User: The target is Pathogenicity locus: MRIPGVGKSIAHDLMNIGYHSVDDLKGEDPEEMYSKLCVFQGGHVDRCVLYVFRCAVYFSENEVHDPELLKWWNWKD
The starting antibody Fv: VH: QVQLQQWGAGLLKPSETLSLTCAVYGGFLGDNEWSWIRQPPGKGLEWIGEIFASGTTRYNPSLKSRVTMSVDTSKNQFSLKVSSVTAADTAVYFCARTEVGSYGMDVWGKGTTVTVSS VL: QSVLTQPPSASGTPGQRVSISCSGSSSFSHRSSVWWYQQLPGTAPKLLIFDDDERPSGVPDRFSGSKSGTSASLAISGLRSEDEADYYCAAEDFSEASVVFGTGTKVTVL

Computed backbone of the complex, before any changes:
Amino acid sequence: MRIPGVGKSIAHDLMNIGYHSVDDLKGEDPEEMYSKLCVFQGGHVDRCVLYVFRCAVYFSENEVHDPELLKWWNWKD
Amino acid sequence: QVQLQQWGAGLLKPSETLSLTCAVYGGFLGDNEWSWIRQPPGKGLEWIGEIFASGTTRYNPSLKSRVTMSVDTSKNQFSLKVSSVTAADTAVYFCARTEVGSYGMDVWGKGTTVTVSS
Amino acid sequence: QSVLTQPPSASGTPGQRVSISCSGSSSFSHRSSVWWYQQLPGTAPKLLIFDDDERPSGVPDRFSGSKSGTSASLAISGLRSEDEADYYCAAEDFSEASVVFGTGTKVTVL
């Protein structure tokens, strides 16, 4: 089972900031996740990664998904 | 096993609208994303865009103003239109299945040659 | 538009290892997954590698992918005459939410 928009690189990002499974994302705040990644990296992270995190949290919290909400770019401000 | 069959007009005059259709066999539109890719003679691949069964699209920014994609769920088909064609639109056009979760374009049509006369 | 640059050609003799690079312009993120496609002469492309280094079922393990930063590589070990083809990388341009194919590499088996 793969989270939309999350390849190996972003999966490593998630592990680096403390998330090791899909279940670990349930109830998490994507803004806080993004901030943790910025701190871990020591600088700016492309804002599109925040959109991927929003999609990933939605994915983890639902068993049945709206296909439109599996598209990370739809989570743009 | 999913298979794609594509068709459309192969010879166009400048300013006409290119229209291609791709039919899905052995699967359903709703299970995947669907893409169009083109390849000018002797050149590389260019992603045109993708469409979901819902009708939602994303397009190559360089083509976005001229490209429209659509689905017909009752026929299990998806389509591409490119308006205001020029000689630069001459290419082989491919349809493809795109899998969610970064699996890529794993099933391709055989291609349709489109020539825009000068 | 963003560009994925590949060498225009590569060659080897049967049994050798050939590597093809794929380098992104400034619009690409090291976080983008990379795909590789093989296009045999006169045919549609075929998915060869996804998610940087994964092989679909039916792709021999002599094809391998790797990625470091914004650079990716496809390696063909044990080169065979049937490997003579064009090879394209592809990746997502996060800033445009679009897919970009590399410039393509023609592999010749000598």
């Amino acid at each position: 089972m793969r989270i939309p928009g999350v390849g190996k690189s972003i999966a490593h990002d998630l592990m680096n900031i403390g998330y090791h499974s899909v279940d670990d994302l349930k109830g998490e705040d994507p803004e806080e996740m993004y901030s943790k990644l910025c701190v871990f990296q020591g600088g700016h992270v492309d804002r599109c990664v925040l959109y991927v995190f929003r999609c990933a949290v939605y994915f983890s919290e639902n068993e049945v998904h709206d296909p439109e909400l599996l598209k990370w770019w739809n989570w743009k401000d | 096993q999913v298979q794609l069959q594509q068709w459309g007009a192969g010879l166009l005059k400048p300013s006409e609208t290119l229209s291609l259709t791709c039919a899905v066999y052995g699967g359903f539109l709703g299970d995947n994303e669907w893409s169009w890719i083109r390849q000018p003679p002797g050149k590389g691949l260019e992603w045109i865009g993708e469409i979901f069964a819902s009708g939602t699209t994303r397009y190559n920014p360089s083509l976005k103003s001229r490209v429209t994609m659509s689905v017909d769920t009752s026929k299990n088909q998806f389509s591409l239109k490119v308006s205001s064609v020029t000689a630069a639109d001459t290419a082989v056009y491919f349809c493809a299945r795109t899998e969610v979760g970064s699996y890529g374009m794993d099933v391709w049509g055989k291609g349709t040659t489109v020539t825009v006369s000068s | 538009q963003s560009v994925l640059t590949q060498p225009p050609s590569a060659s080897g003799t049967p049994g050798q290892r050939v590597s093809i690079s794929c380098s992104g312009s400034s619009s690409f993120s090291h976080r983008s997954s990379v795909w590789w496609y093989q296009q045999l002469p006169g045919t549609a492309p075929k998915l060869l590698i996804f998610d940087d280094d994964e092989r679909p079922s039916g792709v021999p393990d002599r094809f391998s992918g790797s990625k470091s930063g914004t650079s990716a590589s496809l390696a063909i070990s044990g080169l065979r005459s049937e490997d003579e083809a064009d090879y394209y990388c592809a990746a997502e341009d996060f800033s445009e939410a679009s897919v970009v194919f590399g410039t393509g590499t023609k592999v010749t088996v000598l």

Model: All structures and binding effects here are model predictions, not experimental findings.

User: With each chain numbered sequentially, VH Y103 rests against target R2. Briefly, how does VH Y103F change binding?

Model: It leaves predicted binding about as is, so the start remains the running best. Phenylalanine keeps that contact, suggesting the hydroxyl adds little in this arrangement.

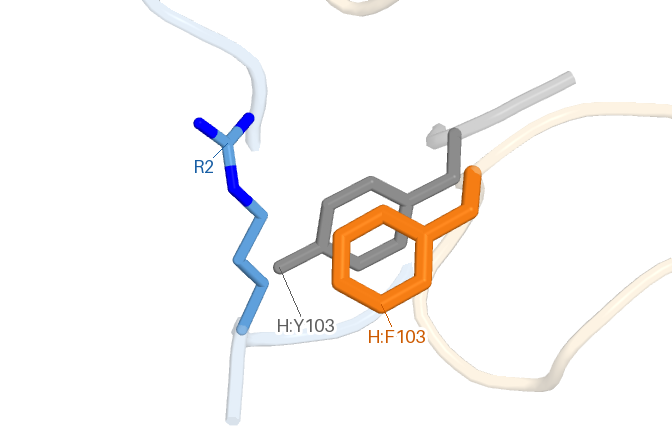
VH Y103F beside target R2, with the old side chain gray, the new one orange and the target blue. These views use one predicted model apiece and draw its polar contacts as dashes; the discussion ignores those that don't recur across predictions.

User: VH F52 lies against target K71 and W73. Does the VH F52L variant bind less well than the running best?

Model: No, it is predicted to bind better and is carried forward. Leucine meets target E68 and K71, and VH E33 gains a salt bridge to that lysine. The smaller side chain may fit more comfortably.

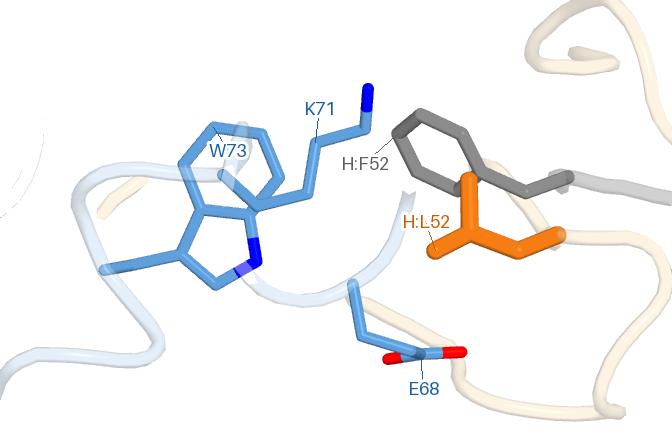
VH F52L with target E68, K71 and W73.

User: VH G101 only grazes target R2. Before I order VH G101F, does it hurt binding?

Model: No, it is essentially neutral in the model, so glycine stays. The ring reaches target R2, P4 and F59, and VH Y103 gains hydrogen bonds to the target backbone. However, target R2 loses contacts with VH Y103 and VL D51, perhaps cancelling the gains.

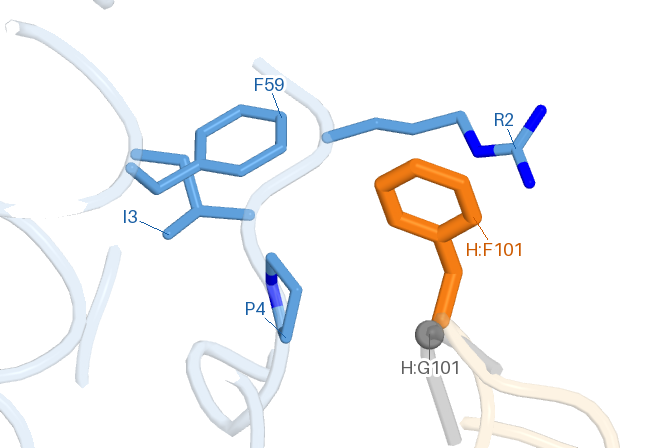
VH G101F with target R2, I3, P4 and F59.

User: VH E33 forms a salt bridge with target K71. Would VH E33S count as affinity-maturing?

Model: Yes, predicted affinity rises, making this the running best. Serine hydrogen-bonds to the same lysine, while VH V100 meets target L70 and VL F50 meets target R2. A shorter polar residue may let nearby loops settle closer.

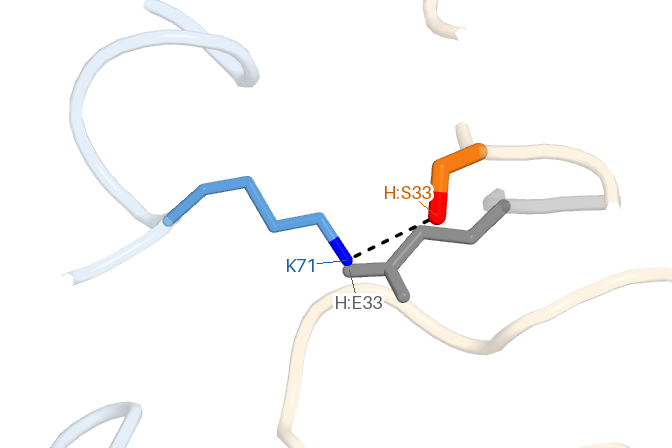
VH E33S with target K71.

User: VL D51 touches target G7, pairs with the charges of target R2 and K8, and makes backbone hydrogen bonds with the latter. What does VL D51K do to binding?

Model: Computed binding hardly moves, and aspartate stays. Lysine merely brushes the target, giving up both salt bridges. The contacts do not explain why that costs so little.

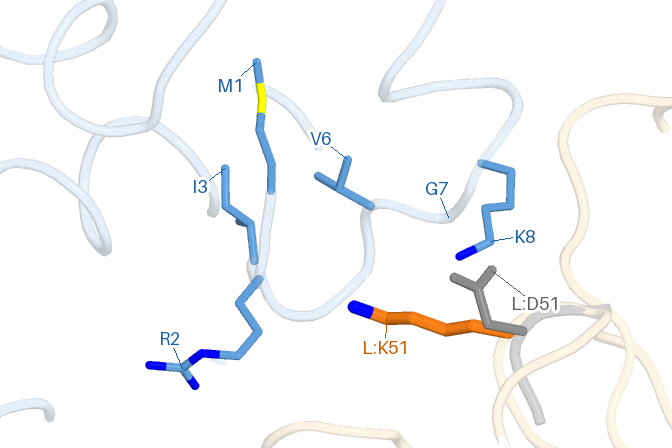
VL D51K with target M1, R2, I3, V6, G7 and K8.

User: VL F94 sits against target C48 and W72. Is the VL F94W variant a weaker binder than the running best?

Model: No, it is modelled as stronger, and the substitution is kept. Tryptophan retains both contacts and adds target V49, probably covering this hydrophobic patch more fully.

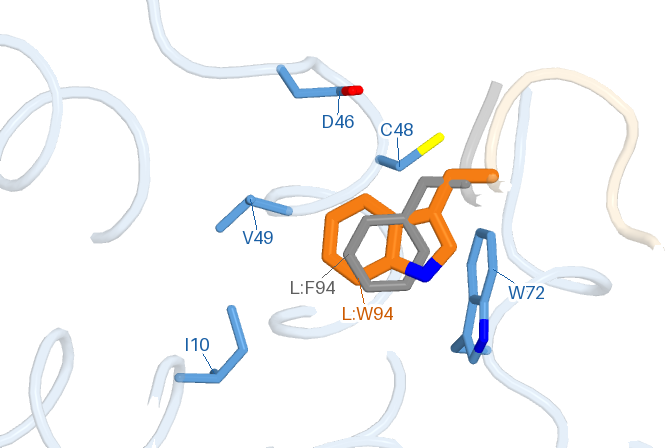
VL F94W with target I10, D46, C48, V49 and W72.

User: VH Y103 now nestles among target P4, G5, K71, W72 and W73, hydrogen-bonding to the backbone of target L70 and W72. VL D53 forms a salt bridge with target K8. Before I order VH Y103I/VL D53K, does it hurt binding?

Model: Yes, predicted binding suffers greatly, and the pair is dropped. Isoleucine makes no lasting target contact, and the new lysine puts a positive charge beside target K8. Either could contribute; this variant cannot separate them.

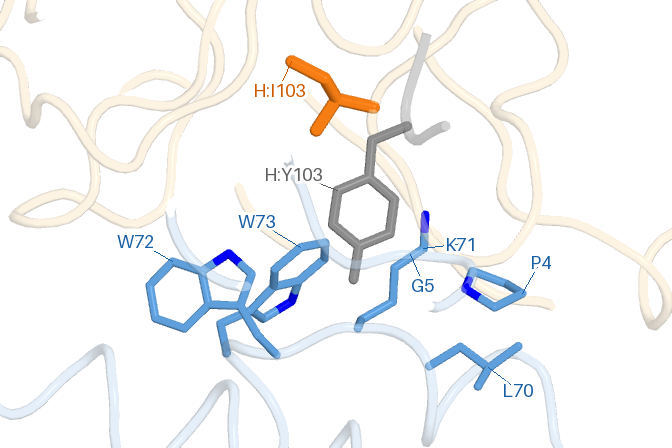
VH Y103I with target P4, G5, L70, K71, W72 and W73.

User: VH G104 has no stable contact with the target. Would VH G104A mature affinity?

Model: Yes, computed affinity improves, and alanine joins the running best. It makes no stable contact either. Elsewhere, VL E54 settles against target K8 while VL F50 and D51 lose contacts. These shifts offer no clear explanation, though alanine may stiffen CDR-H3.

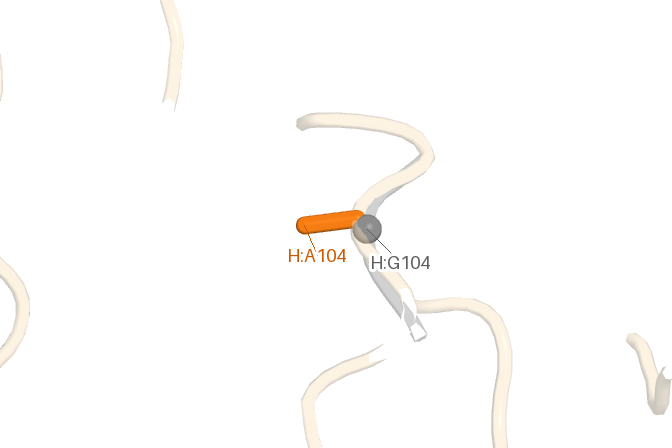
VH G104A, with no target residue near enough to draw.

User: VH Y103 still lies between target P4, G5 and the L70 to W73 stretch, with its hydrogen bonds intact. How does VH Y103H change binding?

Model: It sharply erodes predicted binding, so tyrosine stays. Histidine keeps only the contact with target W73. The site seems to need a larger, less polar ring. Phenylalanine is tolerated in the starting design, but there the residue sits differently, so the hydroxyl's value here remains uncertain.

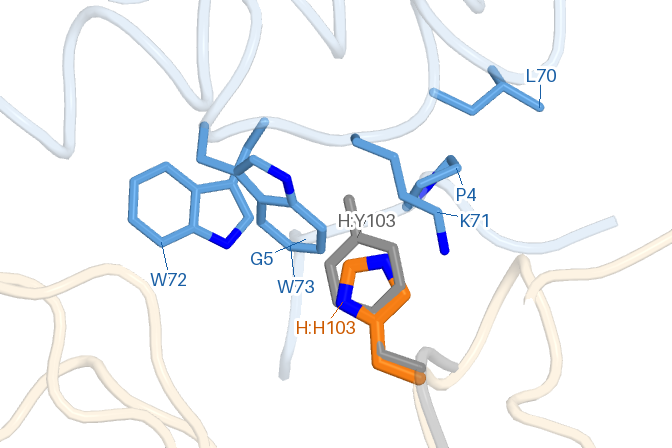
VH Y103H with target P4, G5, L70, K71, W72 and W73.

User: VH G30 skims target P67, and VH T98 skims target K71. Does the VH G30M/T98W variant bind less well than the running best?

Model: Yes, less well in the model, and neither substitution is kept. Both new residues still scarcely reach the target, while VH G101 loses its hydrogen bond to target R2 and VH Y103 loses contact with target P4. Added bulk may disturb the loops, but neither substitution can be singled out.

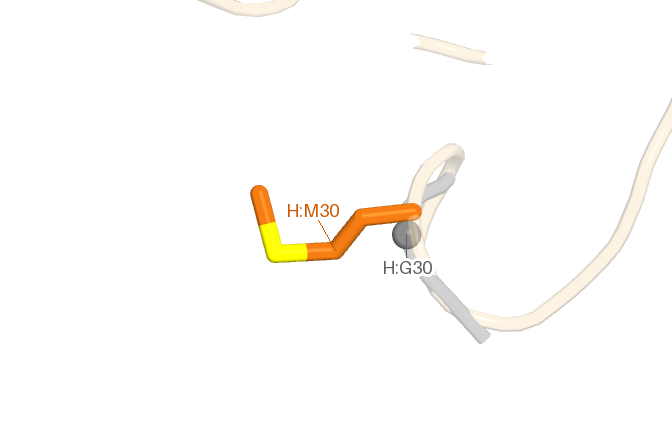
VH G30M, with no target residue near enough to draw.

User: VH V100 leans on target L70. Before VH V100A goes on the order sheet, does it harm binding?

Model: No, the prediction is essentially neutral, and valine stays. Alanine only brushes target M1, P4 and L70, suggesting that valine's contact contributes little.

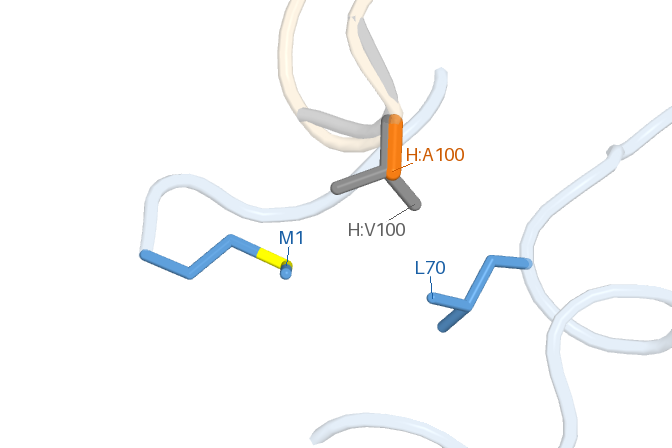
VH V100A with target M1 and L70.

User: The VH G101 backbone hydrogen-bonds to target R2. VL R31 touches target S9 and I10, with a salt bridge to target D13 and a hydrogen bond to target Q41. Is VH G101F/VL R31H affinity-maturing?

Model: No, predicted affinity stays flat, and the running best stands. Phenylalanine covers target R2, I3, P4 and F59 and bonds backbone to backbone with target G5. Histidine meets target I10, V45 and V49 and hydrogen-bonds to target D13. Losing the salt bridges from VL R31 to target D13 and from VL D51 to target R2 may offset the added packing.

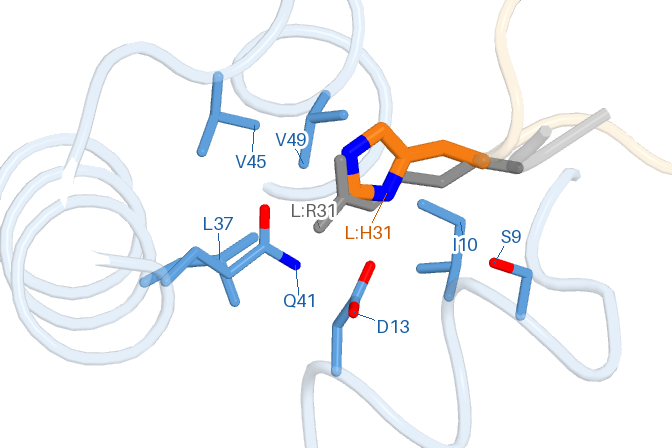
VL R31H with target S9, I10, D13, L37, Q41, V45 and V49.

User: VH T98 hardly reaches target K71, and VH G101 has that backbone bond to target R2. How does VH T98V/G101F change binding?

Model: It boosts predicted binding, and both are carried forward. Valine still only grazes target K71, while phenylalanine again covers target R2, I3, P4 and F59, with the backbone bond to target G5. Since the earlier VH G101F variants come out level, valine may help the loop accommodate the ring. It is never tried alone, however, so the credit belongs to the pair.

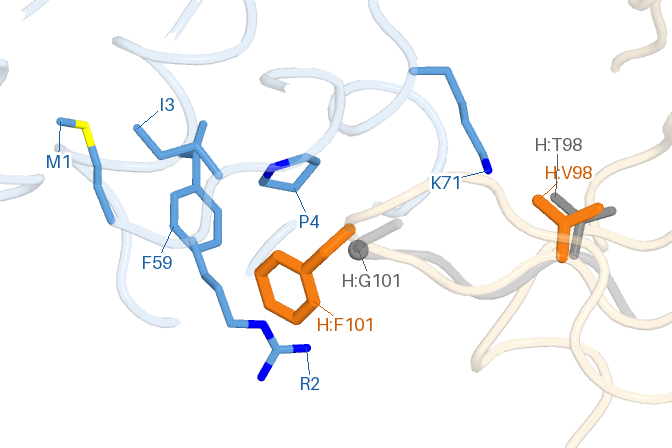
VH T98V/G101F with target M1, R2, I3, P4, F59 and K71.

User: VL R31 still engages target S9, I10, D13 and Q41. Does the VL R31Q variant bind less well than the running best?

Model: No, it is expected to bind about as well, and arginine stays. Glutamine hydrogen-bonds to target D13, and VL W94 picks up target I10. A neutral polar partner may be enough for that aspartate.

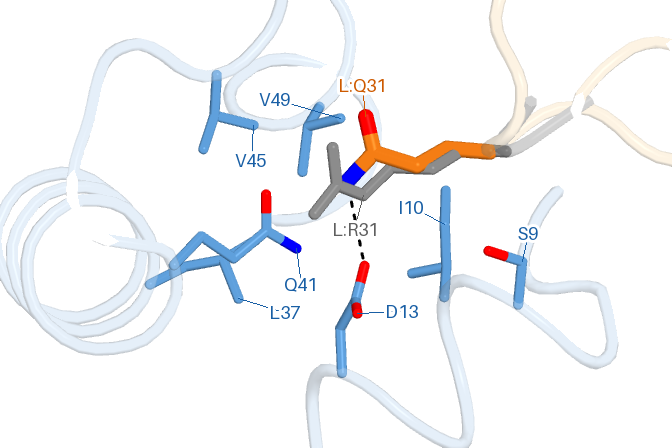
VL R31Q with target S9, I10, D13, L37, Q41, V45 and V49.

User: VH R58 lies against target W73. Before I order VH R58N, does binding suffer?

Model: No, the computed effect is about neutral, and the running best is unchanged. Asparagine makes only glancing contact, but VL A97 now meets target W73, possibly compensating.

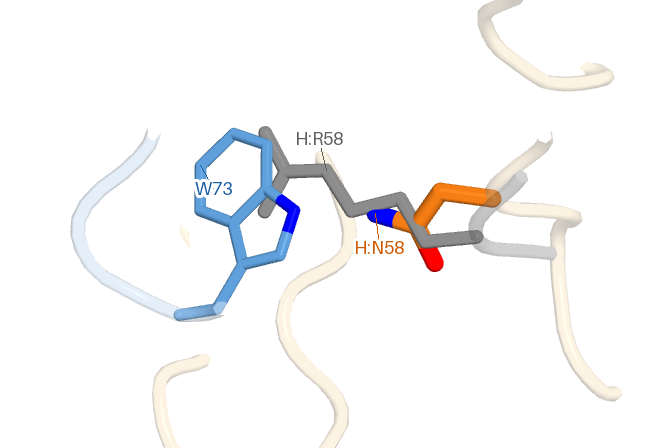
VH R58N with target W73.

User: Which variant is best overall?

Model: The one carrying VH E33S/F52L/T98V/G101F/G104A and VL F94W, predicted to bind far better than the start: VH: QVQLQQWGAGLLKPSETLSLTCAVYGGFLGDNSWSWIRQPPGKGLEWIGEILASGTTRYNPSLKSRVTMSVDTSKNQFSLKVSSVTAADTAVYFCARVEVFSYAMDVWGKGTTVTVSS VL: QSVLTQPPSASGTPGQRVSISCSGSSSFSHRSSVWWYQQLPGTAPKLLIFDDDERPSGVPDRFSGSKSGTSASLAISGLRSEDEADYYCAAEDWSEASVVFGTGTKVTVL

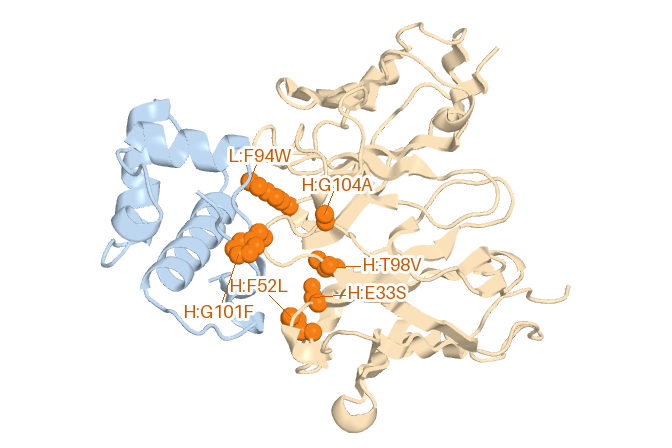
The final complex, with the target pale blue, the binder pale orange and side chains that differ from the start as orange spheres.

User: What does this target want from a binder?

Model: The predictions favor large aromatics at two sites: tyrosine at VH 103, between target P4 and the L70 to W73 stretch, and tryptophan at VL 94, over target C48, V49 and W72. Near target K71 they prefer smaller residues, a polar serine at VH 33 and an aliphatic leucine at VH 52. In CDR-H3 they also favor VH A104, and VH V98 together with F101, whose ring reaches target P4 and F59.

Acidic VL D53 and E54 complement target K8 in the final model, although not every salt bridge appears essential. VL 31, VL 51, VH 58 and VH 100 each tolerate the substitutions tried. The predictions argue against histidine at VH 103, isoleucine there combined with lysine at VL 53, and bulky residues at VH 30 and 98 together.